A lysine on a β-strand of the target, small ribosomal subunit protein uS17 from the Patescibacteria group, meets the starting minibinder in two ways: its charge pairs with an aspartate, and it also lies against a methionine and an isoleucine. Every structure and effect reported here comes from computational prediction, not measurement.

Target: MEKKSKKRKLSGEVVSAKMQKTAVVVVKRVKTHPLYHKRMVLSSRFKAENPDNKFREGDYVVIEETRPMSKGKRWLIIGKTKQLI

Starting binder: DEIERENRRFLREMRRNLRRVLRREGVPEEVAREVRERVQKDFIMILLQAEVEDDEDDAEERRRRYERLFRRLAEDAEEMFRATIEEVRREQ

Predicted starting complex, target first:
């Protein structure tokens, strides 16, 4: 079987969609090895292509890694997240 | 799906735990309401990310990964609750 590189996917919340075709998405993760015994949740911000400005602040989305599309933008929103609950 | 059921169970348990902590600490309802919303949002976002990162084909290894995640979150939950309470109080 031929091995195929899989594009990374992240899930997060759109916290800004004011820019044309670009959204800022926050992804939250648990630290794998907390050096400080307090803070366990990490937040990271990613610029993602927002096709047709379709996704809005407050949306939970999946972003997929792509070729760099512009300075600092190498993610694409591919849809809203599946309902968890 | 079993993972979805386990996620729902975990969220219910954490909601109960948070309610207990809010009562014990005497947190005013207006603060408690905001704390519940933020904490639930954080857990939901963490679980959604874990699902997207779940690239494991082996059901047993997948189950063990989620068990570690739930244990980790539960062990540190009260510190997270207290930190969130402090954040909300500082803003009000």
């Amino acid at each position: 079987m031929e091995k195929k590189s899989k594009k990374r996917k992240l899930s997060g919340e759109v916290v800004s969609a004011k820019m044309q075709k670009t959204a800022v998405v926050v992804v939250k993760r648990v630290k794998t090895h907390p050096l400080y015994h307090k803070r366990m949740v990490l937040s990271s911000r990613f610029k993602a292509e927002n096709p047709d400005n379709k996704f809005r602040e407050g949306d939970y989305v999946v972003i997929e890694e792509t070729r760099p599309m512009s300075k600092g933008k190498r993610w694409l929103i591919i849809g809203k997240t599946k309902q968890l609950i | 799906d079993e993972i979805e059921r386990e996620n729902r169970r975990f969220l219910r348990e954490m909601r109960r735990n948070l309610r207990r902590v809010l009562r014990r600490e005497g947190v005013p309802e207006e603060v408690a309401r905001e704390v519940r919303e933020r904490v639930q949002k954080d857990f939901i976002m963490i679980l959604l990310q874990a699902e997207v990162e779940d690239d494991e084909d082996d059901a047993e290894e997948r189950r063990r990964r989620y068990e570690r995640l739930f244990r980790r979150l539960a062990e540190d939950a009260e510190e997270m609750f207290r930190a969130t309470i402090e954040e909300v109080r500082r803003e009000q």

The binder has 92 residues. Its second helix crosses the target's strands, flanked by the first and third. Residues are the binder's unless marked as the target's.

## Variant 1: M45H, R72E, L73M

Met45 nestles among target Gly12, Glu13, Val26, Lys28 and Tyr60, while Arg72 and Leu73 share target Val30. Checked in silico, the trio looks like a major downgrade. No reliable complex emerges. Histidine may fit poorly where flexible methionine sat, though any of the substitutions could be responsible.

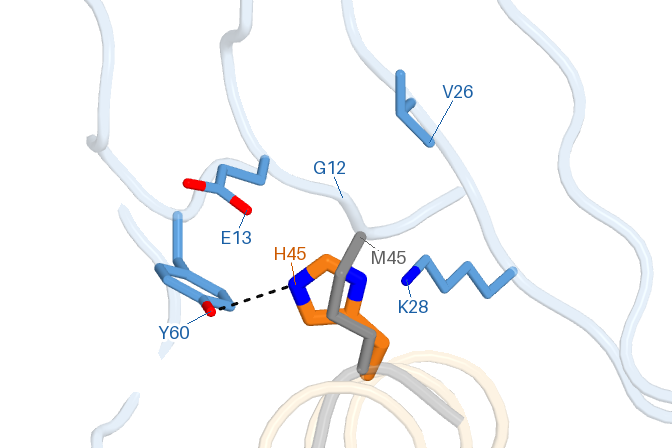
M45H beside target Val26, Lys28 and Tyr60, with the old side chain gray, the new one orange and target residues blue. The close-ups each come from a single predicted structure, whose polar contacts are dashed; the text follows the consensus of the predictions, so the two can differ.

## Variant 2: D42R, Q49H, E79D

Asp42 pairs with target Lys28, Gln49 hydrogen-bonds to the target's Ser11 backbone, and Glu79 grazes target His37 and Lys38. The substitutions render the binder far less potent in predicted binding. Its placement is uncertain, and repulsion between Arg42 and target Lys28 is one possible cause.

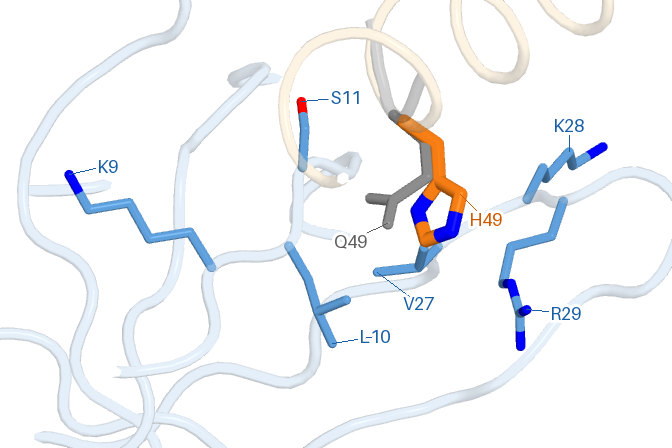
Q49H overlaid on the parent's pose, near target Ser11, Val27 and Arg29.

## Variant 3: D42I

Only Asp42, the salt-bridge partner of target Lys28, changes. This substitution within the binding region strongly disfavors predicted binding. No dependable pose remains, suggesting that a hydrocarbon side chain cannot replace the charge pairing.

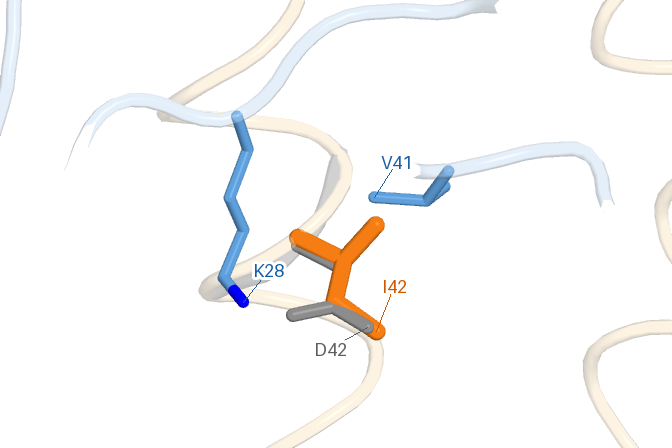
D42I beside target Lys28 and Val41.

## Variant 4: D76N

Asp76, on helix 3, rests against target Met40. After D76N, computed affinity is about the same, and the parent sequence stays. Similarly sized asparagine keeps that contact, so the charge appears dispensable.

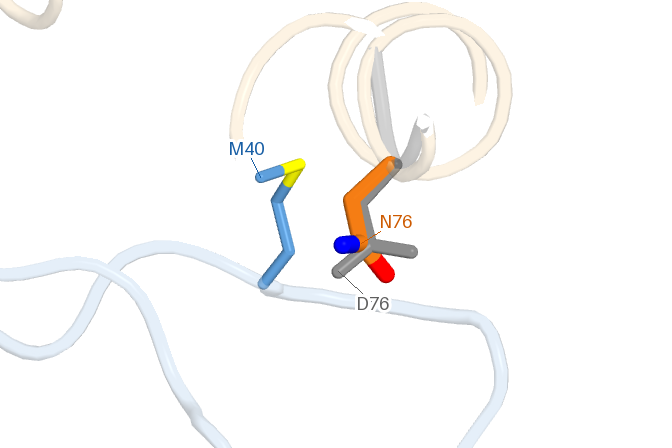
D76N at target Met40, with the parent overlaid on the new pose.

## Variant 5: L48S, V52A, L73F

Leu48 touches target Tyr60, Thr81 and Leu84; Val52 covers target Lys9 through Ser11; Leu73 meets target Val30 and Met40. This sequence is predicted to bind far more loosely. It finds no convincing placement. Shrinking positions 48 and 52 may strip away nonpolar packing, although the bulkier Phe73 could also contribute.

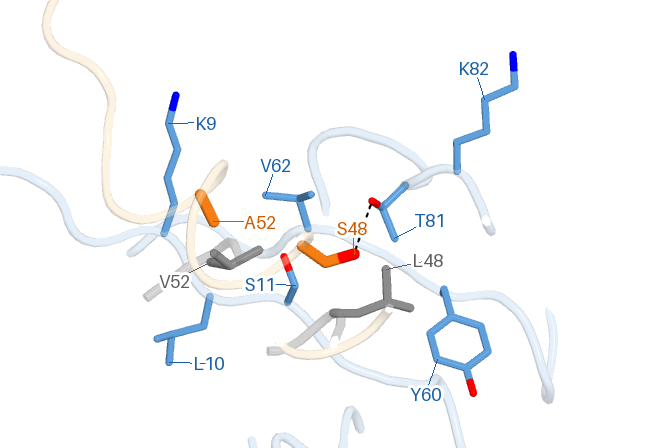
V52A and L48S near target Leu10, Tyr60 and Thr81.

## Variant 6: D42Q, I44W, L47K

Asp42 engages target Lys28, while Ile44 and Leu47 touch the target's terminal Ile85 and Leu84, respectively. In silico, this looks like a steep downgrade. The pose is unresolved. Losing the acid at 42 could suffice, given variant 3, so the other substitutions are hard to judge.

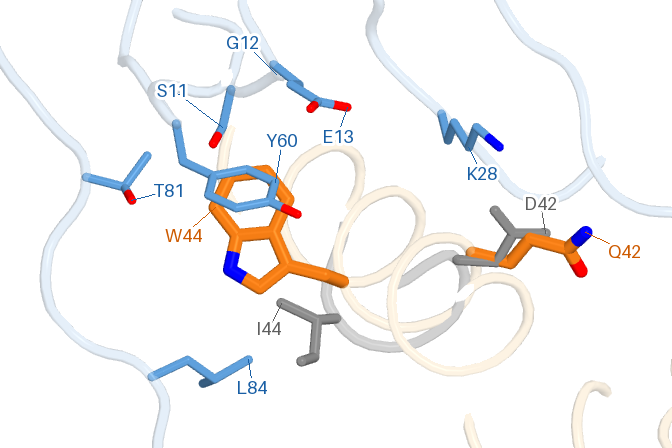
I44W and D42Q overlaid on the parent's pose, near target Lys28, Tyr60 and Leu84.

## Variant 7: I46V, R72I, D76N

Ile46 contacts target Lys28, Val30 and Val41; Arg72 reaches target Val30 and Pro34; Asp76 meets target Met40. Together the substitutions render the binder more potent in modelled binding, and this becomes the parent sequence.

Val46 keeps its neighbors and adds target Arg29, Ile72 retains target Val30, and Asn76 stays on target Met40. Since D76N alone is neutral, a closer fit at 46 or less positive charge near this basic target may explain the gain, but neither is isolated.

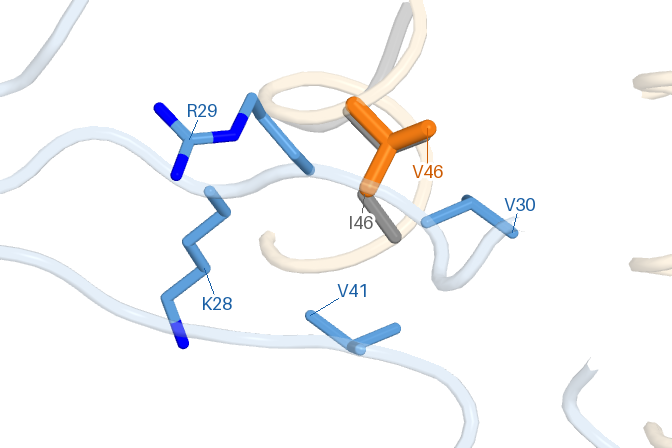
I46V among target Lys28, Arg29, Val30 and Val41.

## Variant 8: L11E, Q49N, E79K

Leu11 has no consistent target partner, and Glu79 brushes target Lys38. Gln49 lies along target Leu10, Val27 and Arg29. This combination strongly disfavors predicted binding.

The shorter Asn49 hydrogen-bonds to the target backbone at Ser11 and Lys28 but loses glutamine's packing partners. Lys79 puts a positive charge near target Lys38, and Leu73 and Met80 leave target Met40. Both lost packing and repulsion may matter.

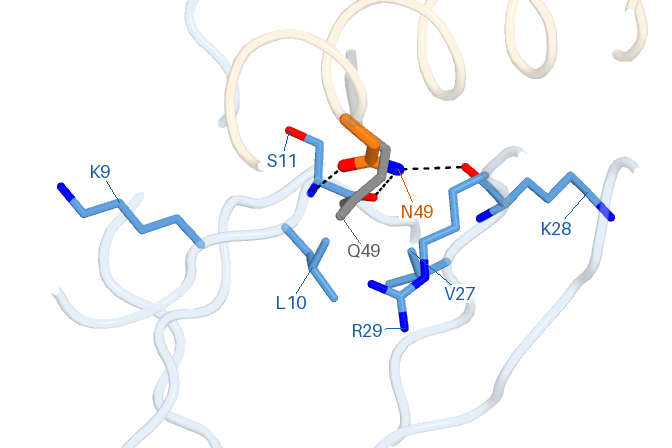
Q49N near target Ser11, Val27 and Lys28.

## Variant 9: N7Y, M45T, M80Y

Asn7 skims target Leu84, Met45 fills its niche by target Val26 and Tyr60, and Met80 touches target Met40. After these substitutions, expected affinity is much lower. No trustworthy pose shows why, though threonine may be too short to span methionine's site.

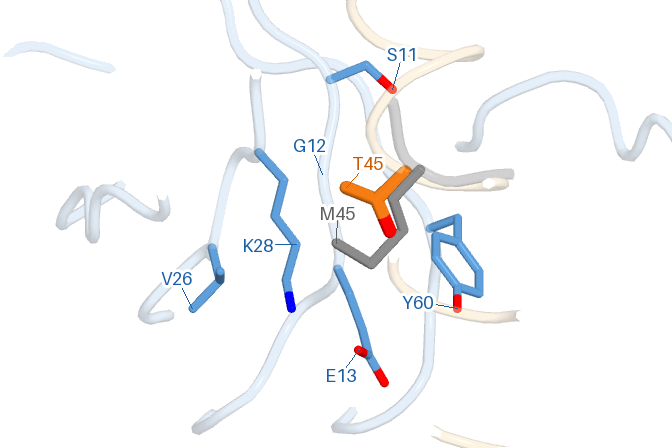
M45T near target Gly12, Val26 and Tyr60.

## Variant 10: L48P

In this parent, Leu48 on helix 2 leans on target Leu84. The sequence containing L48P is predicted to bind much more loosely. Pro48 only grazes target Ser11, and packing is lost between Asp42 and target Lys28 and between Gln49 and target Val27. Lacking a backbone amide hydrogen, proline probably distorts the helix.

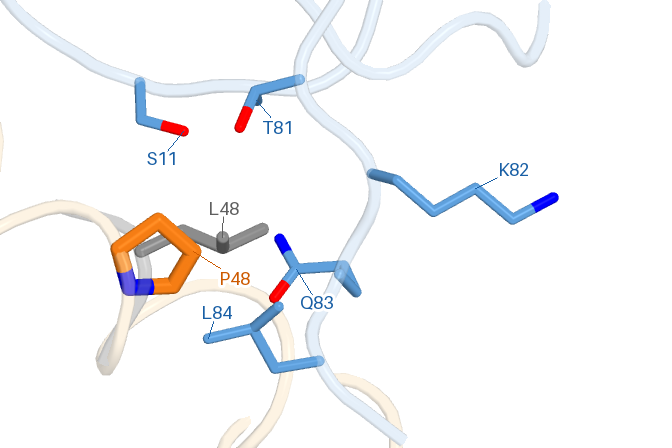
L48P near target Ser11, Thr81 and Leu84.

## Variant 11: K41H, M45V, Q49F

Lys41 forms a salt bridge with target Glu13, while Met45 and Gln49 lie across the target's strands. Checked computationally, the set looks like a severe downgrade. No credible arrangement emerges. Phenylalanine cannot supply glutamine's hydrogen bond, and shorter reach at 45 or weaker charge at 41 may add to the loss.

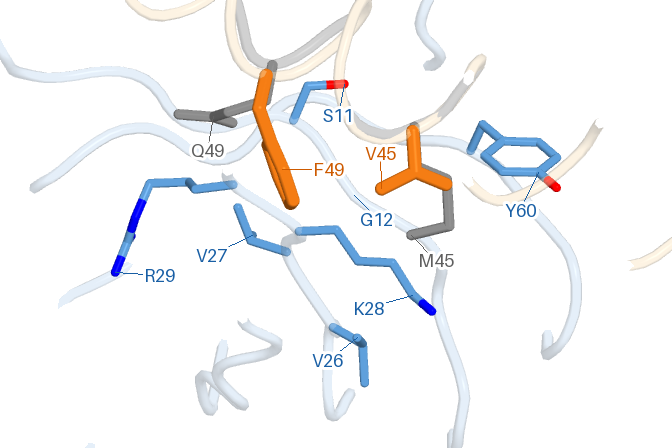
Q49F and M45V overlaid on the parent's pose, near target Ser11, Val26 and Tyr60.

## Variant 12: E51F

Glu51 pairs with target Lys82. E51F leaves the binder neither clearly more nor less potent in predicted binding, and is not kept. Phe51 lies against target Lys82 and Leu84, so added packing may offset the lost salt bridge.

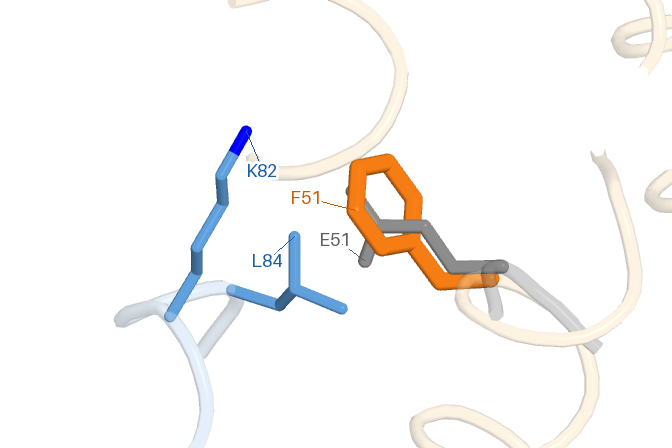
E51F beside target Lys82 and Leu84.

## Variant 13: E4W, F43Y, L47W

Glu4 pairs with target Lys82, Phe43 brushes target Met40, and Leu47 contacts target Leu84. These aromatic substitutions strongly disfavor modelled binding.

Both tryptophans touch target Leu84, while Tyr43 has no stable partner. Helix 3 gains contacts with target Lys38 and Arg39 but releases target Met40, suggesting that the added bulk shifts the binder unfavorably.

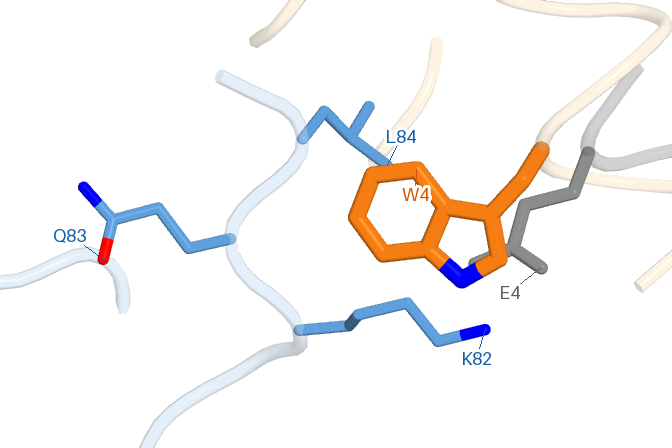
E4W near target Lys82 and Leu84, with the parent overlaid on the new pose.

## Variant 14: A83L

Ala83, on helix 3, makes no lasting target contact. After A83L, predicted affinity is higher, and the substitution joins the parent sequence. Leu83 reaches target Arg39, probably because its longer side chain can rest on the arginine's aliphatic stem.

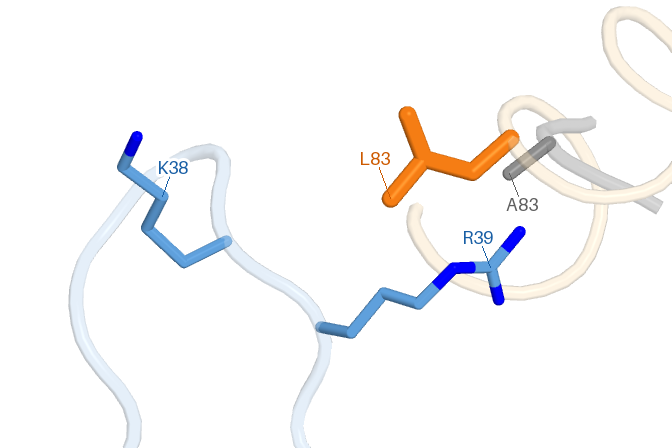
A83L beside target Lys38 and Arg39.

## Variant 15: E56Y

Glu56, in a loop, forms a salt bridge with target Lys6. The sequence containing E56Y is computed to bind about as tightly, and is set aside. Tyr56 finds no steady partner, while Asp55 now touches target Lys6. This peripheral bridge seems expendable.

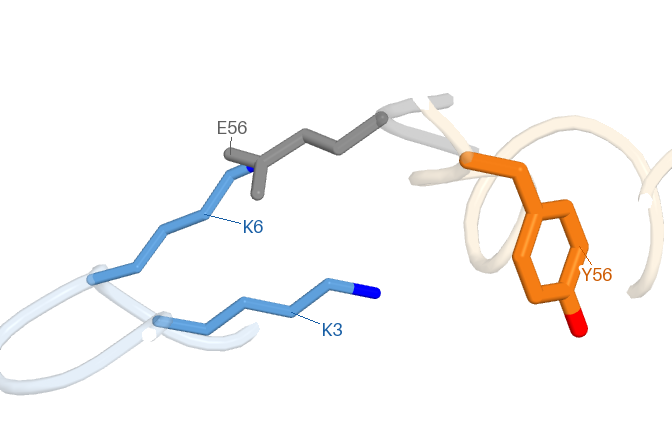
E56Y near target Lys3 and Lys6.

## Variant 16: E4V

Glu4, on helix 1, lies against target Lys82 in a salt bridge. Checked in silico, E4V looks like an upgrade, and it enters the parent sequence.

Val4 contacts target Leu84, whose backbone now hydrogen-bonds with Asn7, and Leu11 meets target Ile85. Although Leu47 loses target Leu84, a small nonpolar residue at 4 appears to settle helix 1 against the target's tail.

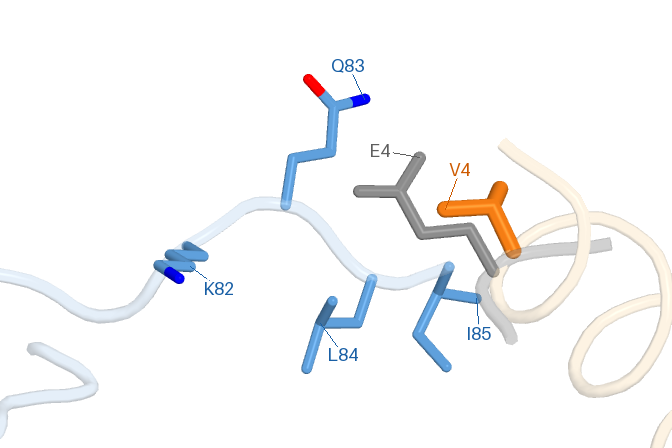
E4V beside target Lys82, Leu84 and Ile85.

## Variant 17: V52E, A77F, L83E

Val52 sits among target Lys9, Leu10, Ser11 and Val62; Ala77 skims target Met40; Leu83 rests on target Arg39. The substitutions render the binder far less potent in predicted binding. Its position becomes uncertain. Burying a charge at 52 is a plausible cause, but cannot be separated from the other changes.

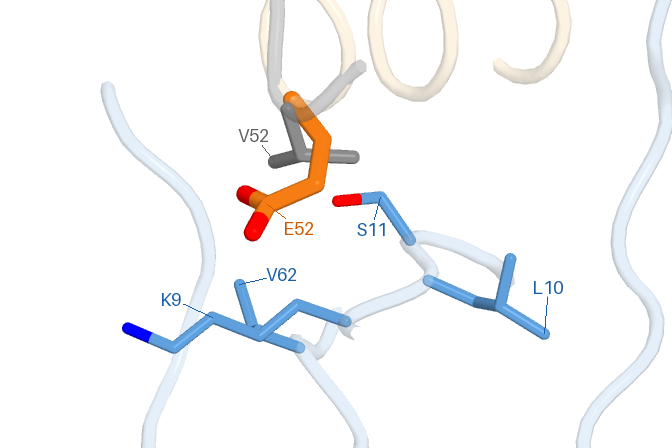
V52E among target Lys9, Leu10, Ser11 and Val62.

## What the target wants

The best design is variant 16, carrying E4V, I46V, R72I, D76N and A83L. It is predicted to bind far better than the start, with a confidently modelled interface.

Final binder: DEIVRENRRFLREMRRNLRRVLRREGVPEEVAREVRERVQKDFIMVLLQAEVEDDEDDAEERRRRYERLFRILAENAEEMFRLTIEEVRREQ

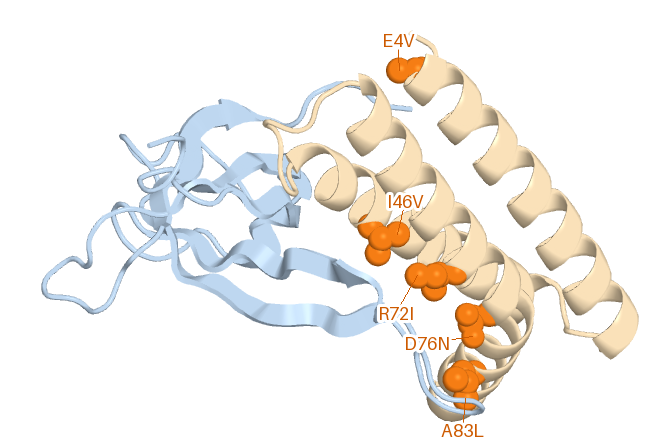
The final complex, with the target pale blue, the binder pale orange and side chains changed from the start as orange spheres.

The predictions favor an unbroken helix 2 across the target's strands, with aspartate at 42 facing target Lys28. They also favor keeping a long, flexible Met45, a Gln49 that both packs and hydrogen-bonds, and nonpolar Leu48 and Val52. Apart from the proline at 48, evidence for these four comes from combined substitutions.

Around that core, the predictions favor modest aliphatic side chains: valine at 4 for target Leu84, leucine at 83 for target Arg39 and, as a set with Asn76, Val46 and Ile72 for target Val30. Salt bridges from 51 and 56 appear negotiable. The predictions argue against removing the acid at 42 or putting proline at 48 and, less certainly, against charge at 52 or crowding the target's tail with several large aromatics.